User: How does a nanobody grip a surface where charged side chains, which are costly to strip of water, lie beside greasy ones? The target is an ABM domain-containing protein.

Target sequence: MIRVIYRWRVDPERAEEFAAAWREVTRHIQQACPDARGSVLLKSQLDAHVYLAVARWDSIDAWRDSREAEDLVPAPLVERMRAAAGGPASYEIFDELPDWAPH

Starting nanobody: QVQLVESGGGLVQAGGSLRLSCAASGYTEDIVGMGWFRQAPGKEREGVAAMTTFRGKTLYADSVKGRFTISRDKGKNTVYLQMDSLKPEDTATYYCAARLDFLVVGGGYQWGQGTQVTVSS

Backbone model:
């Protein structure tokens, strides 16, 4: 299992628009990619511009395949999300480690 | 930003060969595929050959299958187009293109300046 963490800086006045577009993009990815195991969108408590999407994938190869796929998500949806964000995302990819936290 | 620099075009006789090169530089982490398009005068730009970044899958236009071969270097930032058994109808401006990650940067293509290929009878 891996996590991909995407980070956007979003104008707070366009946050609802961004979140709505992100939800539609994520729905298309989930429908097209059986190895995508869900995604959550987070808003920073410390910086109102910062949003994280945390996606879970079965493997890095499954995620890489989705990046190379053509027509995975309709271009107008992606354009709407990016326009609301005002710029590109950054991202980082992590392996899930065993849960070591006390219960 | 990504910059693309093409080379290797020129004039060749029918049945001859050329090898095109395209080097990507700058922020190449967003590239998910690279390939070649061509445009002849009075015609629309058409895809010729492409290779995906991570899996290295190749695609070819039917008109060039068996004659053209796309390849890349170990660093995956330079792609080549080997063009064999060239025909006059292959005469066109050849453009290198880099396909960009749709989610991170919104997709689309970064284009090279183009290099002329002319095949004489």
């Amino acid at each position: 299992m891996i996590r991909v963490i995407y980070r956007w800086r979003v104008d707070p006045e366009r946050a609802e628009e961004f979140a709505a577009a992100w939800r539609e993009v994520t729905r298309h990815i989930q429908q097209a990619c059986p190895d995508a195991r869900g995604s959550v969108l987070l808003k920073s408590q410390l910086d109102a511009h910062v949003y994280l999407a945390v996606a879970r994938w079965d493997s890095i190869d499954a995620w890489r395949d989705s990046r190379e796929a053509e027509d995975l998500v309709p271009a107008p949806l992606v354009e709407r999300m990016r326009a609301a964000a005002g710029g590109p995302a950054s991202y980082e990819i992590f392996d899930e480690l065993p849960d070591w936290a006390p219960h | 930003q990504v910059q693309l620099v093409e080379s290797g075009g020129g004039l060749v006789q029918a049945g001859g060969s050329l090898r095109l090169s395209c080097a990507a530089s700058g922020y190449t982490e967003d590239i998910v595929g690279m390939g070649w398009f061509r445009q002849a005068p009075g015609k629309e730009r058409e895809g010729v050959a492409a290779m995906t970044t991570f899996r290295g899958k190749t695609l070819y236009a039917d008109s060039v299958k068996g004659r053209f071969t796309i390849s890349r270097d170990k660093g995956k930032n330079t792609v080549y187009l080997q063009m064999d058994s060239l025909k006059p109808e292959d005469t066109a401006t050849y453009y290198c293109a880099a396909r960009l990650d749709f989610l991170v940067v919104g997709g689309g293509y970064q284009w090279g300046q183009g290099t002329q290929v002319t095949v004489s009878s």

Model: It has to cover the nonpolar surface while finding partners for the polar groups it buries. Every verdict on binding here comes from a prediction, and the structures too are computed rather than measured. Numbering runs sequentially along each chain, without an antibody scheme, and each round is compared with the parent, the best design so far.

User: What does Phe102 to Leu in the binder's CDR3 do?

Model: It outperforms the starting design in silico and becomes the parent. The phenyl ring lies against the target's Arg67, Leu72, Val73 and Val78, whereas leucine settles on its Ala75 and Val78. The binder's Asp30 gains a salt bridge to target Arg67, so the smaller side chain may leave that arginine better placed for pairing.

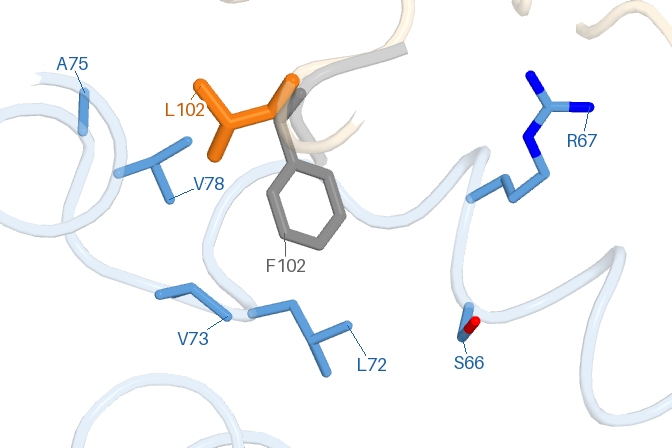
Phe102 to Leu near target Arg67, Ala75 and Val78, with the old side chain gray, the new one orange and target residues blue. In every panel, a dashed line is a polar contact in that particular model; the discussion ignores those that don't recur across predictions.

User: What about Glu29 to Asp, Phe54 to Asn, Arg99 to Lys and Leu103 to Gln together?

Model: The variant scores far below the parent, with no reliable pose. In the parent, Phe54 covers the target's Arg64, Arg67 and Glu68, Arg99 pairs with target Glu70, and Leu103 meets target Tyr6 and Met81; Glu29 hardly participates. Making two hydrophobic side chains polar is plausibly costly, but no substitution can be singled out.

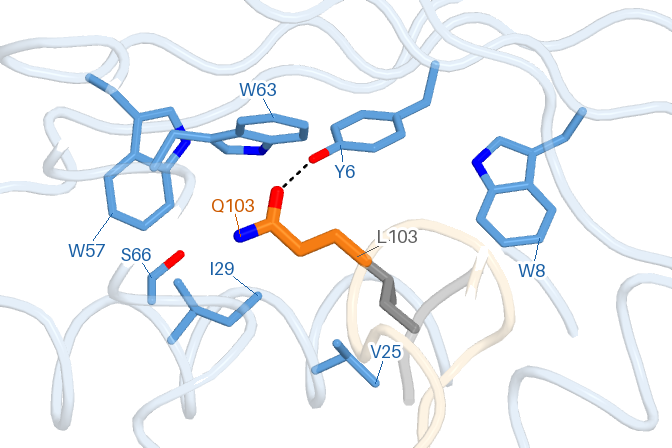
Leu103 to Gln among target residues including Tyr6, Trp8 and Val25.

User: And Gly33 to Arg in CDR1?

Model: This underperforms in silico and is dropped. Glycine has no lasting contact, while arginine forms a salt bridge with target Glu70. However, the binder's Arg99 loses its hydrogen bond to the backbone of target Glu68, so the new pair may not repay what it disturbs in this parent.

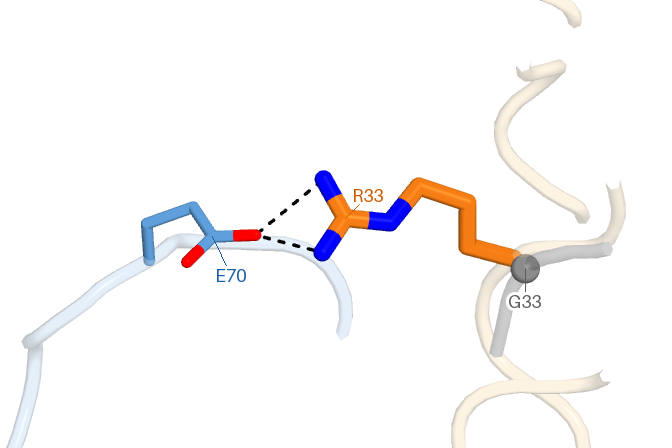
Gly33 to Arg beside target Glu70.

User: How do Leu102 to Ile, Leu103 to Ile and Gly107 to Val fare?

Model: Together they score above the parent, and all three CDR3 substitutions carry forward. Ile102 keeps target Val78, Ile103 keeps target Tyr6 while trading Met81 for Trp22, and Val107 reaches target Ala75 and Val78, where glycine made no stable contact. The binder's Phe54 also spreads onto target Asp61 and Asp65, though its Asp30 loses the salt bridge. Broader nonpolar coverage may explain the joint gain.

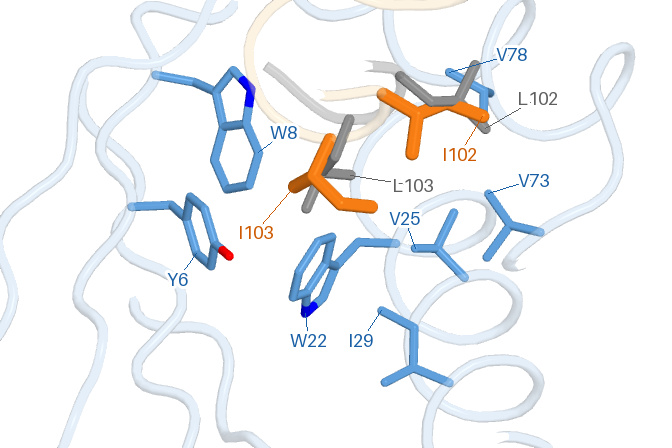
Leu103 to Ile and Leu102 to Ile near target Tyr6, Trp22 and Val78.

User: What happens with Gly106 to Pro in the same loop?

Model: It scores far below the parent and cannot be placed with confidence. Gly106 only grazes the target's Val78 and Arg82, so lost contacts explain little. Proline restricts the backbone, perhaps in a way this version of the loop cannot accommodate.

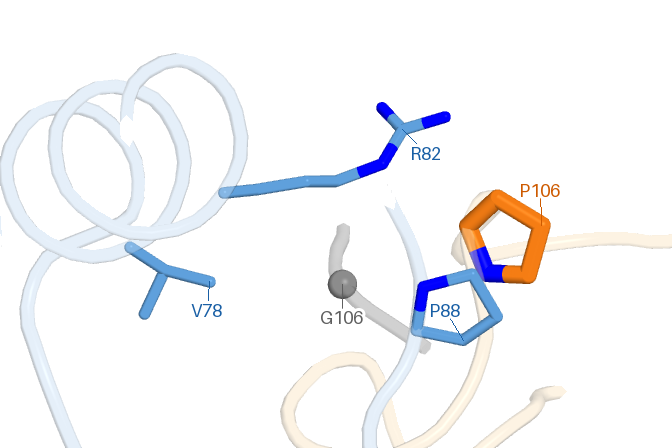
Gly106 to Pro, laid onto the parent's pose, near target Val78, Arg82 and Pro88.

User: Suppose Phe54 to Asn, Arg55 to Lys, Val105 to Glu and Gly106 to Asp are combined?

Model: That design underperforms badly in silico, and its pose is uncertain. The parent's CDR2 lays Phe54 along a target helix and pairs Arg55 with Asp65 there, while the backbone of its Val105 bonds to target Arg82. The new acids might seem suited to that arginine, but nearby opposite charges do not guarantee a salt bridge. The four effects cannot be separated.

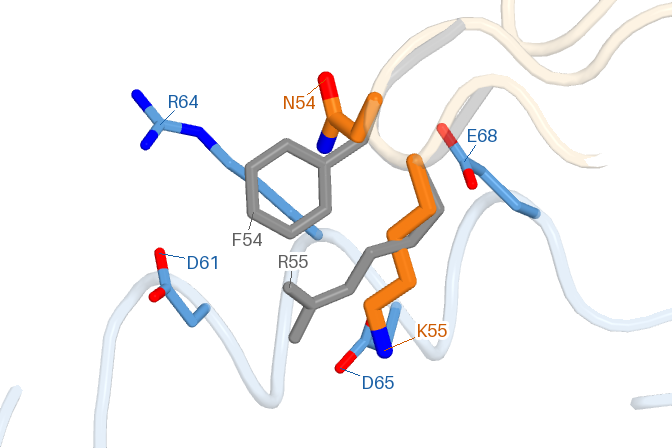
Phe54 to Asn and Arg55 to Lys, laid onto the parent's pose, beside target Asp61, Arg64, Asp65 and Glu68.

User: What does the charge reversal Asp101 to Arg do in CDR3?

Model: It scores far below the parent, leaving no dependable pose. Asp101 rests against target Arg67 and forms a salt bridge with it. An arginine there probably turns attraction into repulsion.

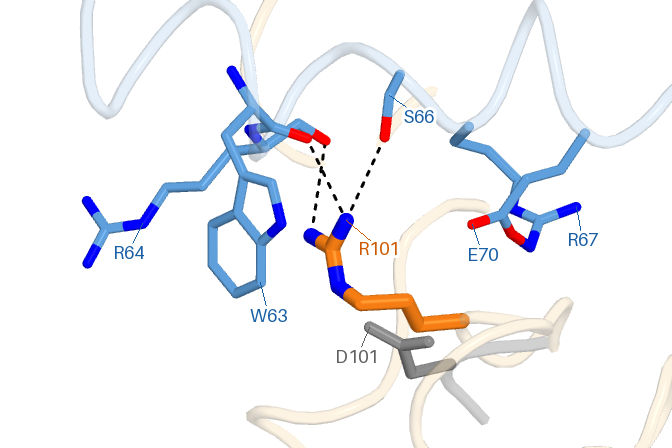
Asp101 to Arg near target Arg64, Arg67 and Glu70.

User: How does Gly33 to Arg behave on the current parent?

Model: Here it underperforms in silico by a wide margin. Unlike glycine, the arginine engages the target, pairing with Glu70 and bonding to the backbone of Glu68. Meanwhile binder Phe54 slips off target Asp61 and Asp65, and binder Glu29 loses its backbone bond to target Arg67. Forming the new pair may pull neighboring contacts out of place.

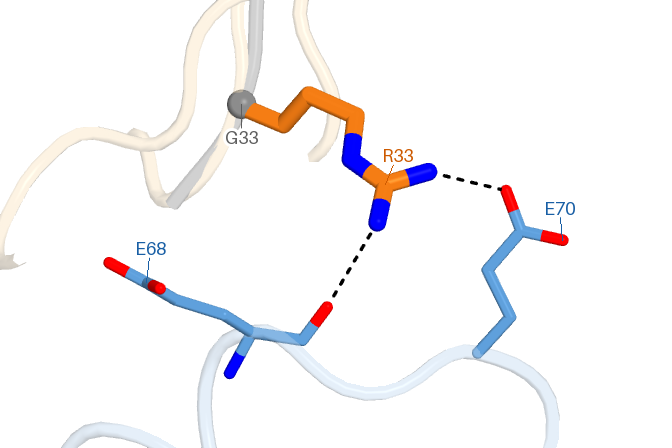
Gly33 to Arg with target Glu68 and Glu70.

User: And Glu29 to Leu, Ile103 to Leu, Val104 to Phe and Val107 to Glu?

Model: The set scores far below the parent, without a trustworthy pose. The parent's Val104 sits against target Tyr6 and Tyr91 and bonds backbone to backbone with target Ala89, so a ring might crowd it. Glu107 would bring a charge to the target's nonpolar Ala75 and Val78. Both explanations are inferences, while Leu103 is a less likely cause because earlier parents carry it.

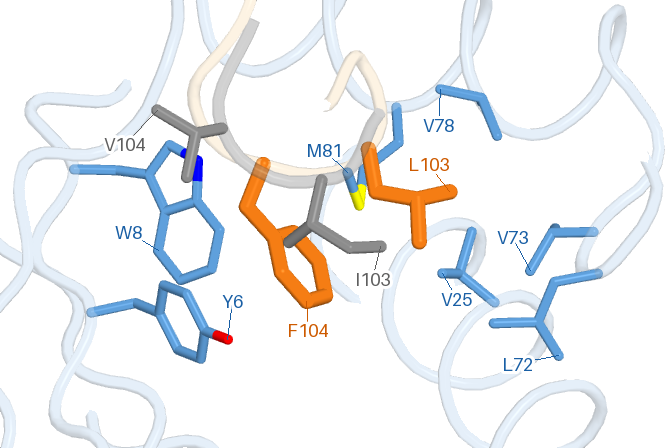
Val104 to Phe and Ile103 to Leu near target Tyr6, Trp8, Val78 and Met81.

User: What comes of Thr52 to Asp, Phe54 to Ile and Asp101 to Arg?

Model: They underperform heavily in silico, and no convincing complex emerges. Binder Thr52 hydrogen-bonds to target Glu68, which an aspartate could repel, and isoleucine lacks the flat face that Phe54 lays on the helix. Asp101 to Arg is already very damaging alone, so this round says little about the other two.

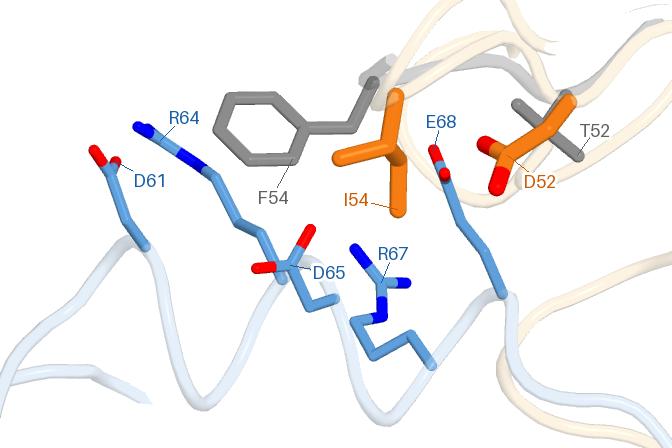
Phe54 to Ile and Thr52 to Asp, laid onto the parent's pose, near target Arg64, Asp65 and Glu68.

User: What about Ile102 to Phe, Ile103 to Leu, Val105 to Ser and Val107 to Pro?

Model: This CDR3 scores below the parent's. Phe102 returns to target Arg67, Leu72 and Val73, Leu103 trades target Trp22 for Ile29 and Arg67, and Pro107 adds target Glu79. Ser105 preserves the backbone bond to target Arg82. Yet binder Phe54 leaves target Asp61 and Asp65, and binder Glu29 loses its backbone bond, suggesting that extra packing in one loop comes at the others' expense.

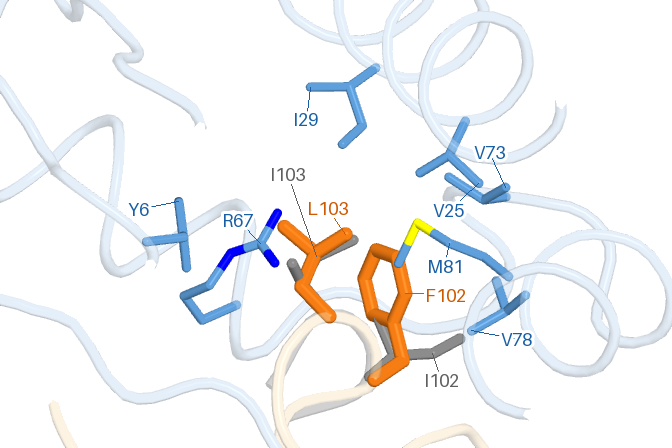
Ile103 to Leu and Ile102 to Phe near target Tyr6, Ile29, Arg67 and Val78.

User: How does Arg55 to Pro in CDR2 fare?

Model: It scores far below the parent, and its placement is unresolved. Arg55 forms a salt bridge with target Asp65 and a backbone hydrogen bond with target Glu68. Proline has neither a charge nor an amide hydrogen, so it probably forfeits both.

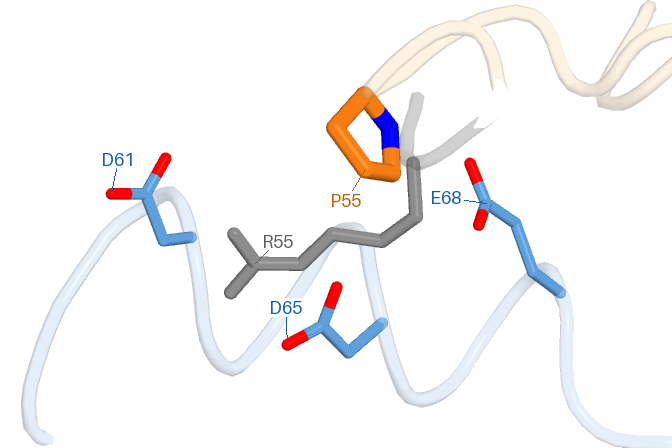
Arg55 to Pro beside target Asp61, Asp65 and Glu68.

User: And Gly33 to Arg, Ile102 to Leu, Val105 to Ser and Gly106 to Pro together?

Model: The combination outperforms the parent in silico and replaces it. Position 102 gives up packing on target Val78, and the backbones of Leu102 and Pro106 join that of position 105 in bonding to target Arg82. Binder Asp30 regains target Arg67 and adds target Tyr91, while binder Glu29 and Arg99 lose hydrogen bonds. Arg33 now only brushes target Glu70.

Arg33 and Pro106 each hurt alone, so their effects depend on context. The changes at 102 and 105 may permit a loop shape that suits proline, but no single substitution can take the credit.

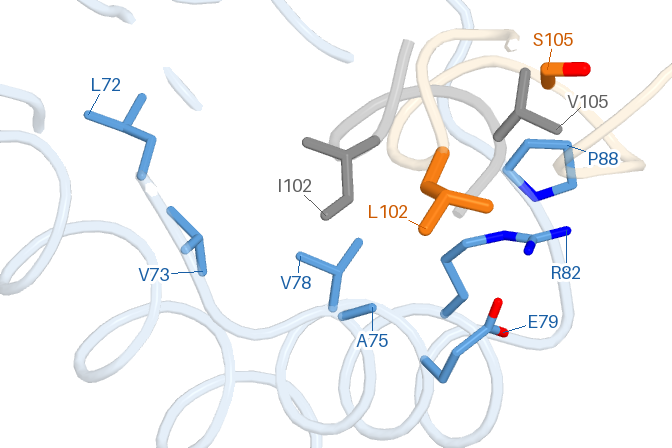
Ile102 to Leu and Val105 to Ser near target Val78, Glu79 and Arg82.

User: What follows from Asp30 to Glu, Phe54 to Asn and Ser105 to Gly?

Model: The result scores far below the new parent. Glu30 still touches target Tyr91 but loses the hydrogen bond to it and the salt bridge to target Arg67. Asn54 replaces packing on target Asp61 and Asp65 with hydrogen bonds. Gly105 keeps its backbone bond to target Arg82, though binder Pro106 loses its own. The new polar contacts apparently do not offset these losses.

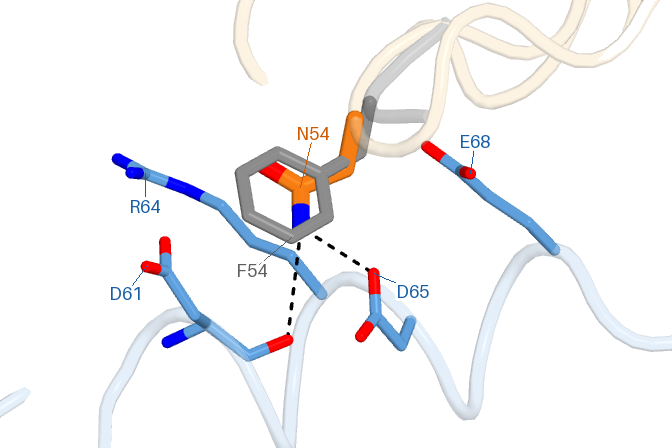
Phe54 to Asn against target Asp61, Arg64, Asp65 and Glu68.

User: What does Asp30 to Glu in CDR1 do alone?

Model: By itself it underperforms sharply in silico. Aspartate engages both Arg67 and Tyr91 of the target, whereas glutamate only skims Arg67. The charge is unchanged, so the extra methylene probably carries the carboxylate out of position.

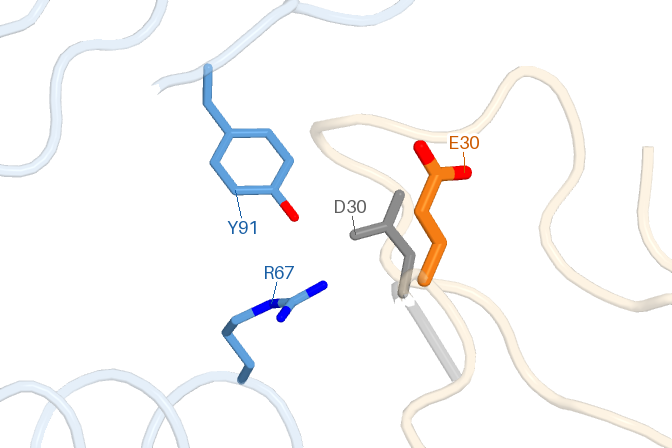
Asp30 to Glu with target Arg67 and Tyr91.

User: And Asp101 to Glu?

Model: It also scores far below the parent. Glutamate retains the packing and salt bridge with target Arg67, but binder Asp30 loses its packing on target Tyr91, as does binder Val104 on target Ala89. The longer side chain may nudge the binder aside, although these contacts do not fully explain so large a drop.

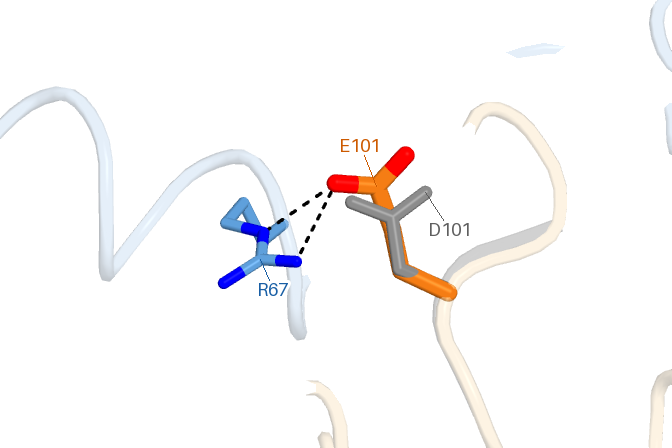
Asp101 to Glu beside target Arg67.

User: How about Asp30 to Gly, Val32 to Ile, Thr52 to Phe and Leu102 to Asp?

Model: That variant greatly underperforms in silico and has no credible pose. Glycine removes the carboxylate that holds target Arg67 and Tyr91, and phenylalanine removes the hydroxyl serving target Glu68. Ile32 adds bulk where valine meets target Arg67 and Glu68, and Asp102 makes a nonpolar position charged. Any of these could contribute.

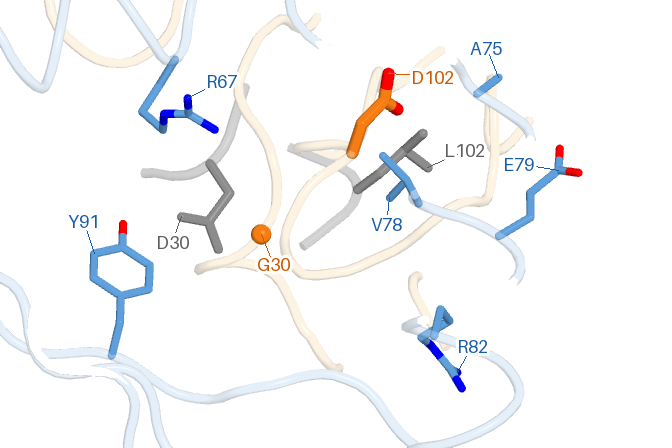
Leu102 to Asp and Asp30 to Gly near target Arg67, Val78, Arg82 and Tyr91.

User: What does Phe54 to Ala do?

Model: Alanine scores far below phenylalanine. It keeps the backbone bond to target Glu68 and still touches target Arg64, but no longer reaches Asp61 or Asp65 on that helix. The ring's breadth seems to matter, since even charged side chains offer carbon atoms to pack against.

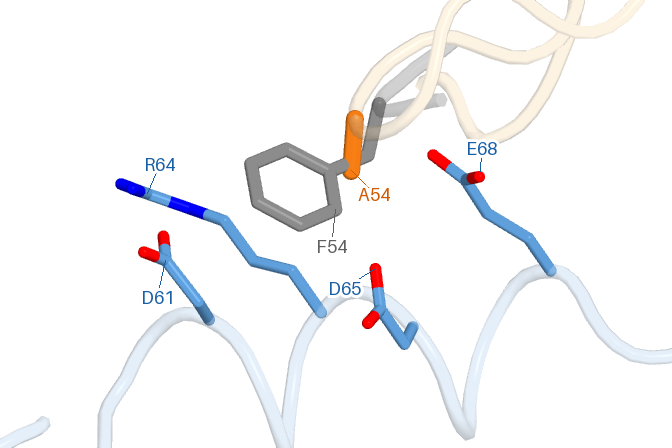
Phe54 to Ala beside target Asp61, Arg64, Asp65 and Glu68.

User: Which design is best overall?

Model: The parent from round thirteen, which scores far above the start and has a confidently predicted interface. It carries Gly33 to Arg, Phe102 to Leu, Leu103 to Ile, Val105 to Ser, Gly106 to Pro and Gly107 to Val.

Its sequence: QVQLVESGGGLVQAGGSLRLSCAASGYTEDIVRMGWFRQAPGKEREGVAAMTTFRGKTLYADSVKGRFTISRDKGKNTVYLQMDSLKPEDTATYYCAARLDLIVSPVGYQWGQGTQVTVSS

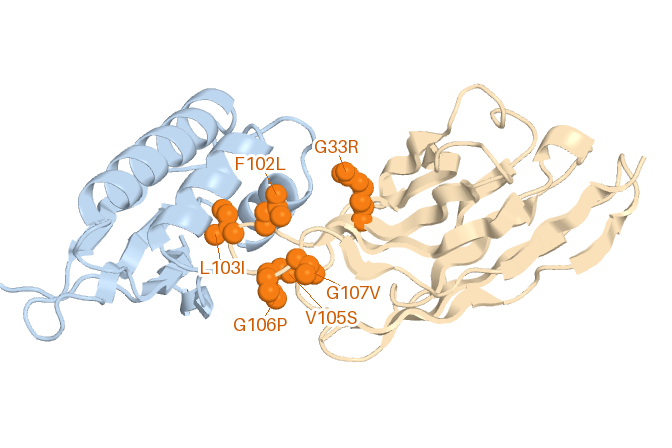
The whole final complex, with the target pale blue, the binder pale orange and side chains that differ from the start as orange spheres.

User: What does this target want from a binder?

Model: The predictions favor short acids at binder positions 30 and 101, both pairing with target Arg67. In CDR2, they favor a broad ring at 54 against the helix and an arginine at 55 facing target Asp65, with Thr52 and the loop backbone holding target Glu68.

In CDR3, they favor moderate aliphatic side chains at 102 to 104, with Ile103 and Val104 meeting the target's strands around Tyr6. The backbones of Leu102, Ser105 and Pro106 gather around target Arg82, an arrangement supported only as a combination.

They disfavor lengthening either aspartate, reversing the charge at 101, shrinking Phe54 or putting proline at 55. Arg33 and Pro106 are disfavored as lone substitutions, and added contacts tend not to pay when they draw Phe54 off its helix.